User: The target is a tail protein from a viral metagenome: MDINMISESVSKGTYNPKPSQCDTDGVTLTRTPKMKSATFVGDGTLTPTASKKIKITGFQYSVSGLGNILQTLVVSFTTSTIKILYVLYNNMAIGDGYGDSLSGLNLEGDVDETVTVNITNGAFSLVLYYEEL

The starting minibinder is: DNITAEDVARIIRRVFGNLSDDATLTVEASDGMIDAVLTDDGRVYRSHIDPEKGRIVAYVEDDEDSDEMIRVAEEIVAAL

Where does it sit?

Expert: Along a sheet edge. The binder's fourth strand pairs with the backbone of target Tyr86, Leu88 and Asn90, while its second helix rests against target Lys83, Tyr86 and Leu88. All structures and binding effects here come from computation, not measurement. Each variant is compared with the incumbent, the best design so far.

User: Do the binder swaps R46I, E52A and E61P strengthen binding?

Expert: No, predicted binding gets far weaker. No reliable pose emerges, so contacts cannot explain it. Binder Glu61 hydrogen-bonds to target Asn106 in the incumbent, and proline may distort that strand, though no swap is isolated.

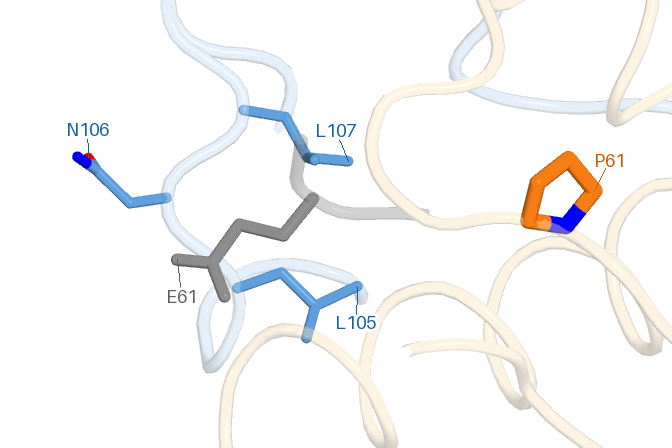
E61P overlaid on the earlier pose near target Leu105, Asn106 and Leu107, with the old side chain gray, the new orange and target residues blue. These views use one predicted model apiece and draw its polar contacts as dashes; a bond that most other predictions lack is treated as absent in the text.

User: Do H48K and A58Y make the binder stickier?

Expert: No, it is predicted to be much less sticky. Binder Lys48 trades packing on target Tyr98 for a salt bridge to Asp100. Binder Tyr58 meets target Tyr86, but its strand loses other contacts, perhaps through crowding.

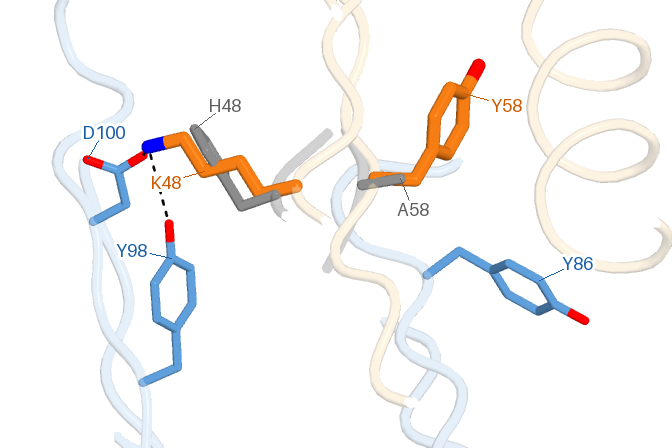
A58Y and H48K with target Tyr86, Tyr98 and Asp100.

User: Do V60L and I70L weaken the interaction?

Expert: Yes, the modelled interaction weakens. Binder helix position 70 lets go of target Lys83 and Tyr86, while strand position 60 still only grazes the target. Hydrogen bonds to target Lys83 and Asn106 also disappear.

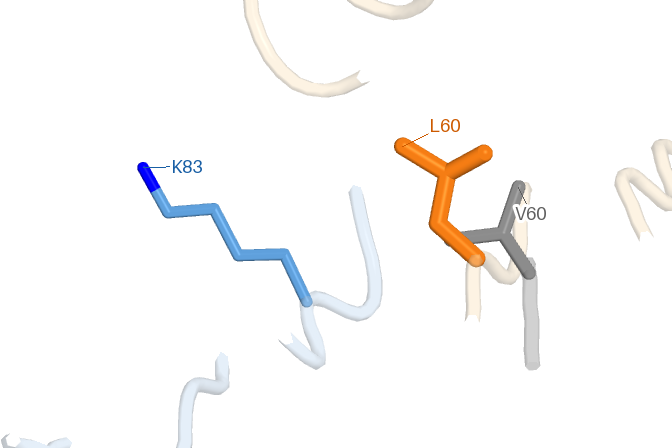
V60L beside target Lys83.

User: Do Y59I, V60A and V77I strengthen binding?

Expert: Yes, predicted binding strengthens, making this the incumbent. The binder shifts, and its Ala60 forms a backbone hydrogen bond with target Ile84, possibly because a small side chain lets the strands close up. Binder Ile59 gives up tyrosine's hydrogen bond but lies against hydrophobic target Phe59, Leu85 and Leu102. Binder Ile77 keeps valine's partners, and binder Arg46 and Arg55 gain salt bridges to target Asp100 and Asp96. The swaps share the credit.

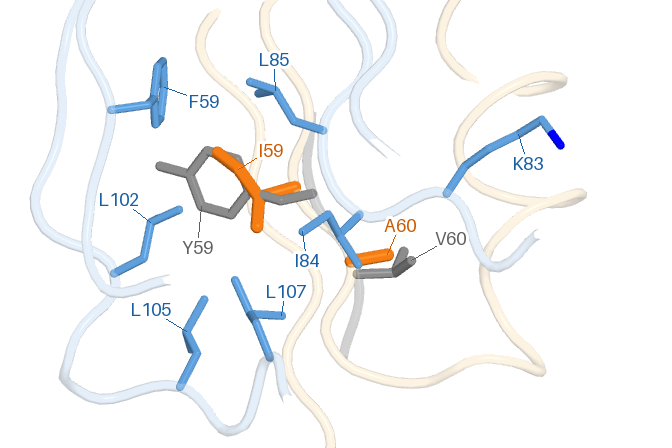
Y59I and V60A with target Phe59, Ile84, Leu85 and Leu102.

User: Do A58W and I77S make it stickier?

Expert: No, far less sticky in the prediction. Binder Ser77 hydrogen-bonds to target Asn90 but abandons Leu88. Binder Trp58 reaches target Tyr86, yet the binder's Arg55 salt bridge breaks. Added bulk and lost hydrophobic cover may both matter.

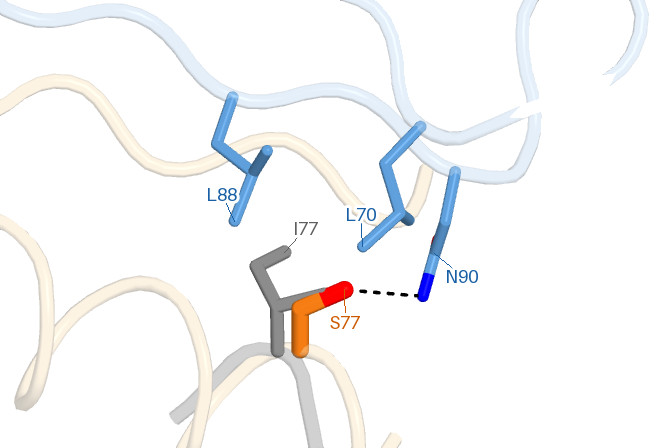
I77S near target Leu70, Leu88 and Asn90.

User: Do M69S and I77L weaken the interaction?

Expert: Yes, the computed interaction weakens greatly. Binder Ser69 loses methionine's contacts with target Lys83 and Tyr86, and the pose moves. Binder Leu77 additionally reaches target Leu70, apparently too little to compensate.

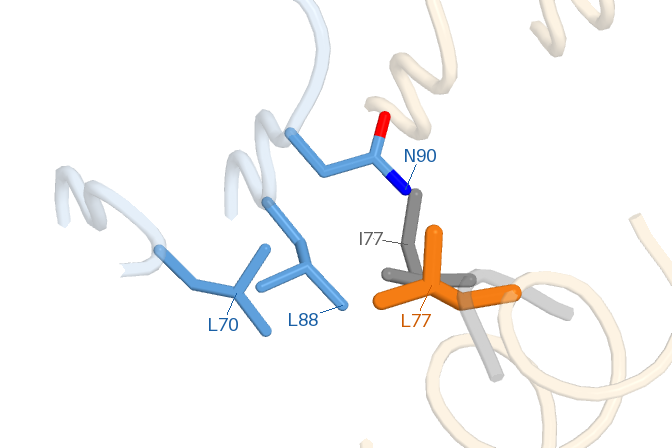
I77L near target Leu70, Leu88 and Asn90.

User: Do I56V and V57I strengthen binding?

Expert: Yes, modelled binding strengthens, and both carry forward. On the pairing strand, binder Val56 keeps its backbone bond to target Leu88, while binder Ile57 retains target Tyr61, Val87 and Tyr98 but loses Phe59. Binder His48 gains a hydrogen bond to target Tyr98, which may help; otherwise the contacts explain little.

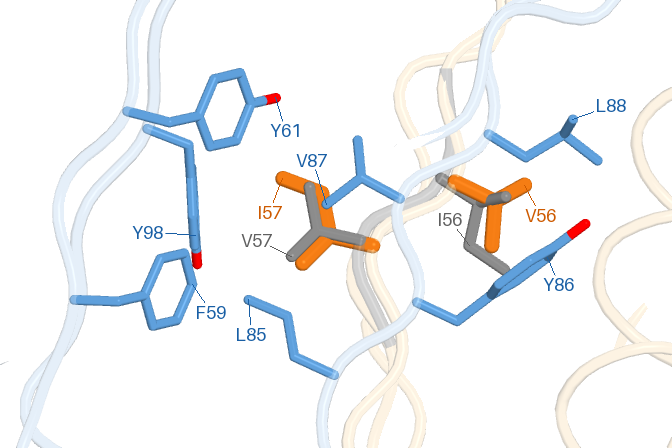
V57I and I56V with target Tyr61, Val87, Leu88 and Tyr98.

User: Do M33I, I57V and D62P make it stickier?

Expert: Yes, it is predicted to be stickier and becomes the incumbent. Where the binder's loop aspartate only brushes target Ile82, Pro62 nestles against target Phe77, Ile82, Ile84 and Leu107. Its nonpolar ring plausibly suits this greasy patch, although the swap is not isolated. Binder position 33 makes no lasting contact, and 57 returns to valine.

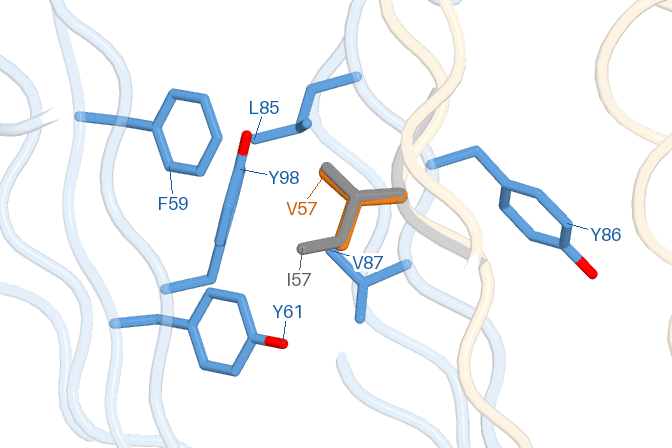
I57V, with the old binder overlaid on the new pose, near target Tyr61, Val87 and Tyr98.

User: Do V57L, I59W and D63L weaken the interaction?

Expert: Yes, the predicted interaction weakens sharply. Binder Leu57 touches more of the target, but Trp59 loses target Phe59 and Asp100, and binder Leu63 stays peripheral. The binder's Arg46 salt bridge also goes. Tryptophan may be too large here.

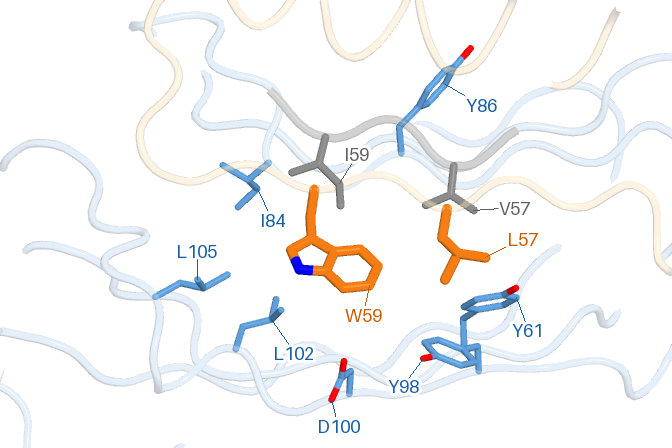
V57L and I59W with target Tyr61, Tyr98, Asp100 and Leu102.

User: Do A5P, P62S and I70V strengthen binding?

Expert: No, computed binding gets weaker. Binder Ser62 merely skims target Ile82, supporting the idea that proline's hydrophobic contacts matter. Binder Val70 keeps isoleucine's partners, and position 5 remains outside the interface.

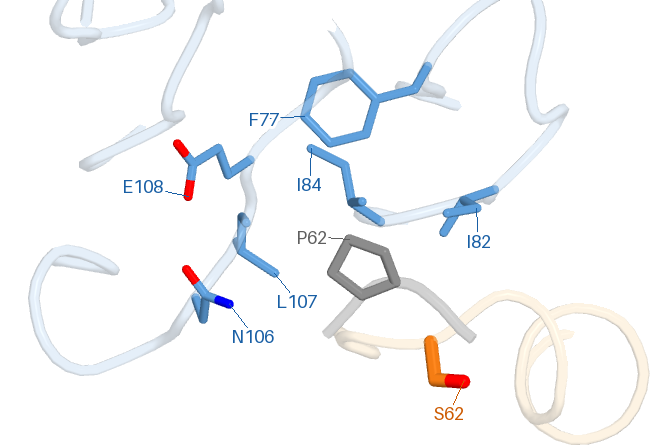
P62S with target Phe77, Ile82, Ile84 and Leu107.

User: Do D31N, A60V and A73Y make it stickier?

Expert: No, it is expected to be far less sticky. Binder Val60 still pairs with target Ile84, binder Tyr73 still meets target Tyr86, and binder Asn31 has no stable contact. However, contacts with target Asp100, Leu105 and Asn106 are lost elsewhere, suggesting that the larger side chains disturb the fit.

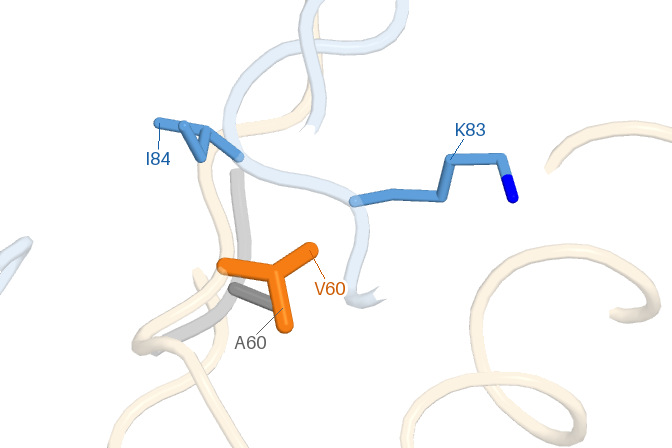
A60V beside target Lys83 and Ile84.

User: Do E28T, I59Q and I77A weaken the interaction?

Expert: Yes, the modelled interaction is much weaker. Binder Gln59 keeps only target Leu102, binder Ala77 offers target Leu88 a smaller side chain, and binder Glu61 loses its hydrogen bond. Binder position 28 is marginal, so reduced hydrophobic packing seems the likelier cause.

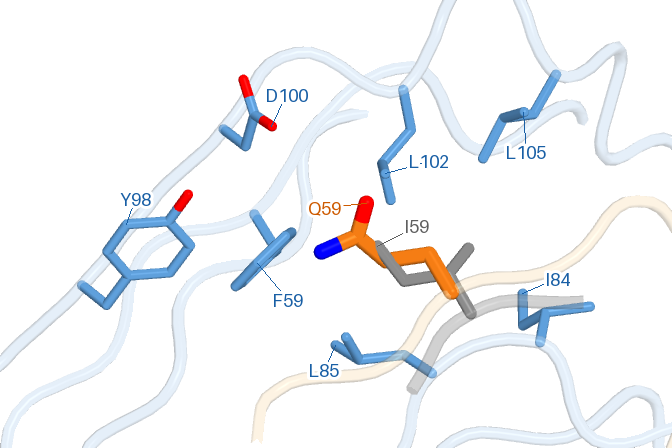
I59Q with target Phe59, Asp100 and Leu102.

User: Do K53S and M69I strengthen binding?

Expert: No, predicted binding gets weaker. In the binder's loop, Ser53 forfeits lysine's salt bridge to target Asp96. Binder Ile69 keeps methionine's partners, so the lost charge is a plausible cause, though shape may also count.

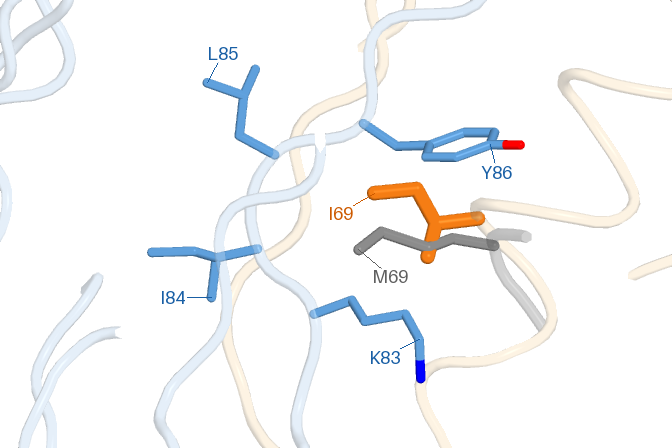
M69I with target Lys83, Ile84, Leu85 and Tyr86.

User: Do A5L, E6D and E28F make it stickier?

Expert: No, far less sticky by prediction, with no dependable pose. In the incumbent, binder Ala5 and Glu6 make no lasting contact, and Glu28 only grazes target Asn4, so contacts leave this unexplained.

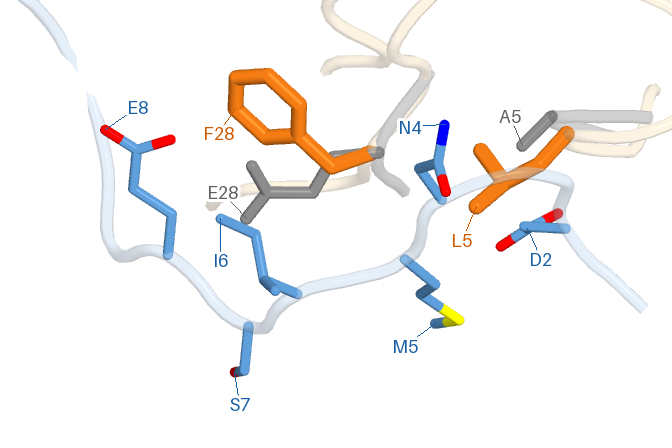
E28F and A5L overlaid on the earlier pose near target Asn4, Met5 and Ile6.

User: Do E28Y, K53H and A58I weaken the interaction?

Expert: Yes, the computed interaction weakens. Binder Tyr28 picks up target Ile6 and binder Ile58 keeps its backbone pairing, but binder His53 lacks the salt bridge to target Asp96. Another, from binder Asp67 to target Lys83, also breaks. These losses may outweigh the gain.

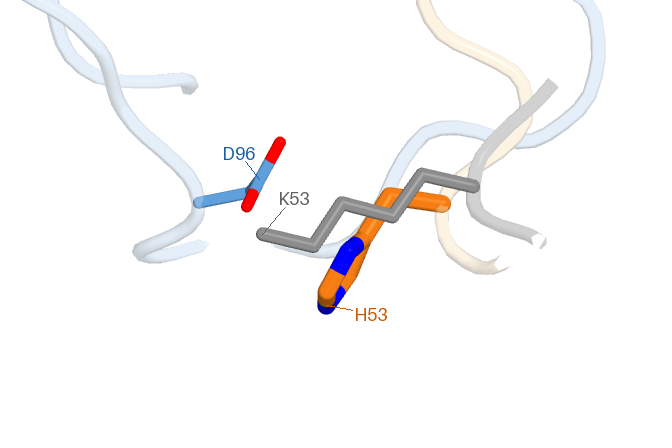
K53H beside target Asp96.

User: Do H48M, K53R and A73M strengthen binding?

Expert: No, modelled binding gets far weaker. Binder Met48 and Arg53 preserve the old contacts, and Met73 adds target Val87 and Leu88. Yet the pose shifts and the helix loses contacts with target Ile82 and Lys83, perhaps levered away by bulk at 73.

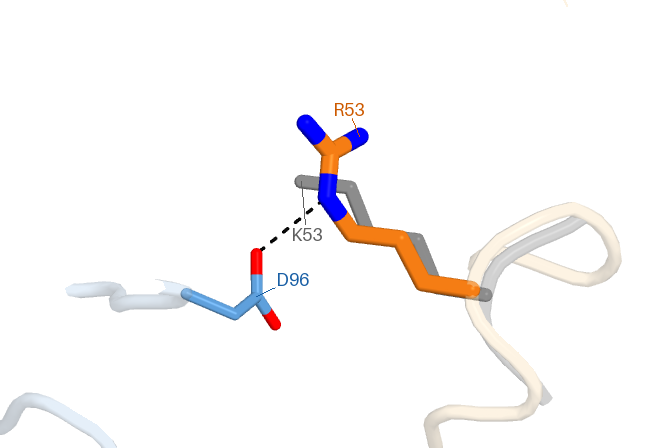
K53R beside target Asp96.

User: Do E61D, P62D and M69A make it stickier?

Expert: No, it is predicted to be less sticky. Binder Asp61 keeps glutamate's contacts, but Asp62 largely leaves the hydrophobic patch and Ala69 loses target Lys83 through Tyr86. The binder shifts and its Ala60 backbone bond disappears, plausibly because that packing is gone.

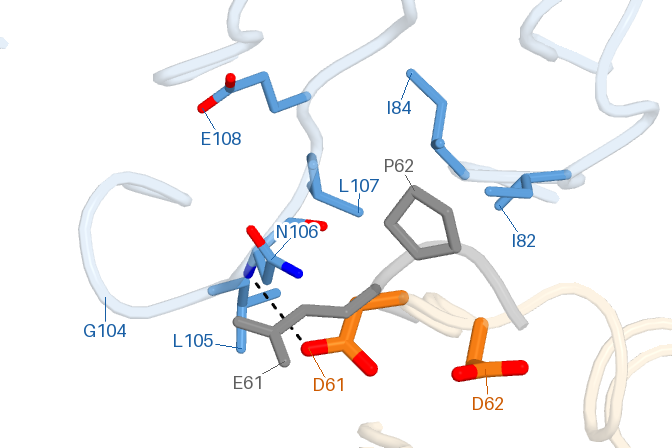
E61D and P62D with target Ile82, Ile84, Asn106 and Leu107.

User: Which design comes out best?

Expert: The incumbent carrying M33I, I56V, Y59I, V60A, D62P and V77I, predicted to bind far better than the start: DNITAEDVARIIRRVFGNLSDDATLTVEASDGIIDAVLTDDGRVYRSHIDPEKGRVVAIAEPDEDSDEMIRVAEEIIAAL

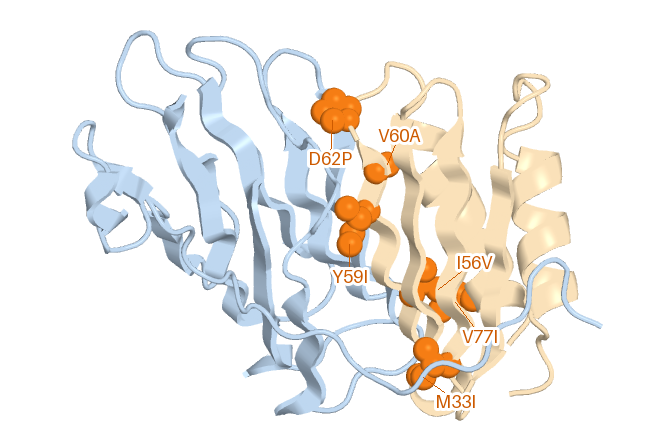
The final complex, with the target pale blue, the binder pale orange and side chains that differ from the start as orange spheres.

User: What does this target want from a binder?

Expert: The predictions favor a strand whose backbone, at binder positions 54, 56, 58 and 60, pairs with target Asn90, Leu88, Tyr86 and Ile84. Side-chain preferences are inferences, since the swaps come in groups.

Along that strand, they favor alanine at 58 and 60, valine or isoleucine at 57 and isoleucine at 59, followed by proline at 62 against the target's hydrophobic patch. On the helix, binder Met69, Ile70, Ala73 and Ile77 cover target Lys83, Tyr86 and Leu88. Around the rim, positive binder Arg46, Lys53 and Arg55 complement target Asp100 and Asp96.

They disfavor bulk at binder positions 58, 60 and 73, tryptophan or glutamine at 59, small side chains at 69 and 77, polar ones at 62, and loss of the positive charge at 53.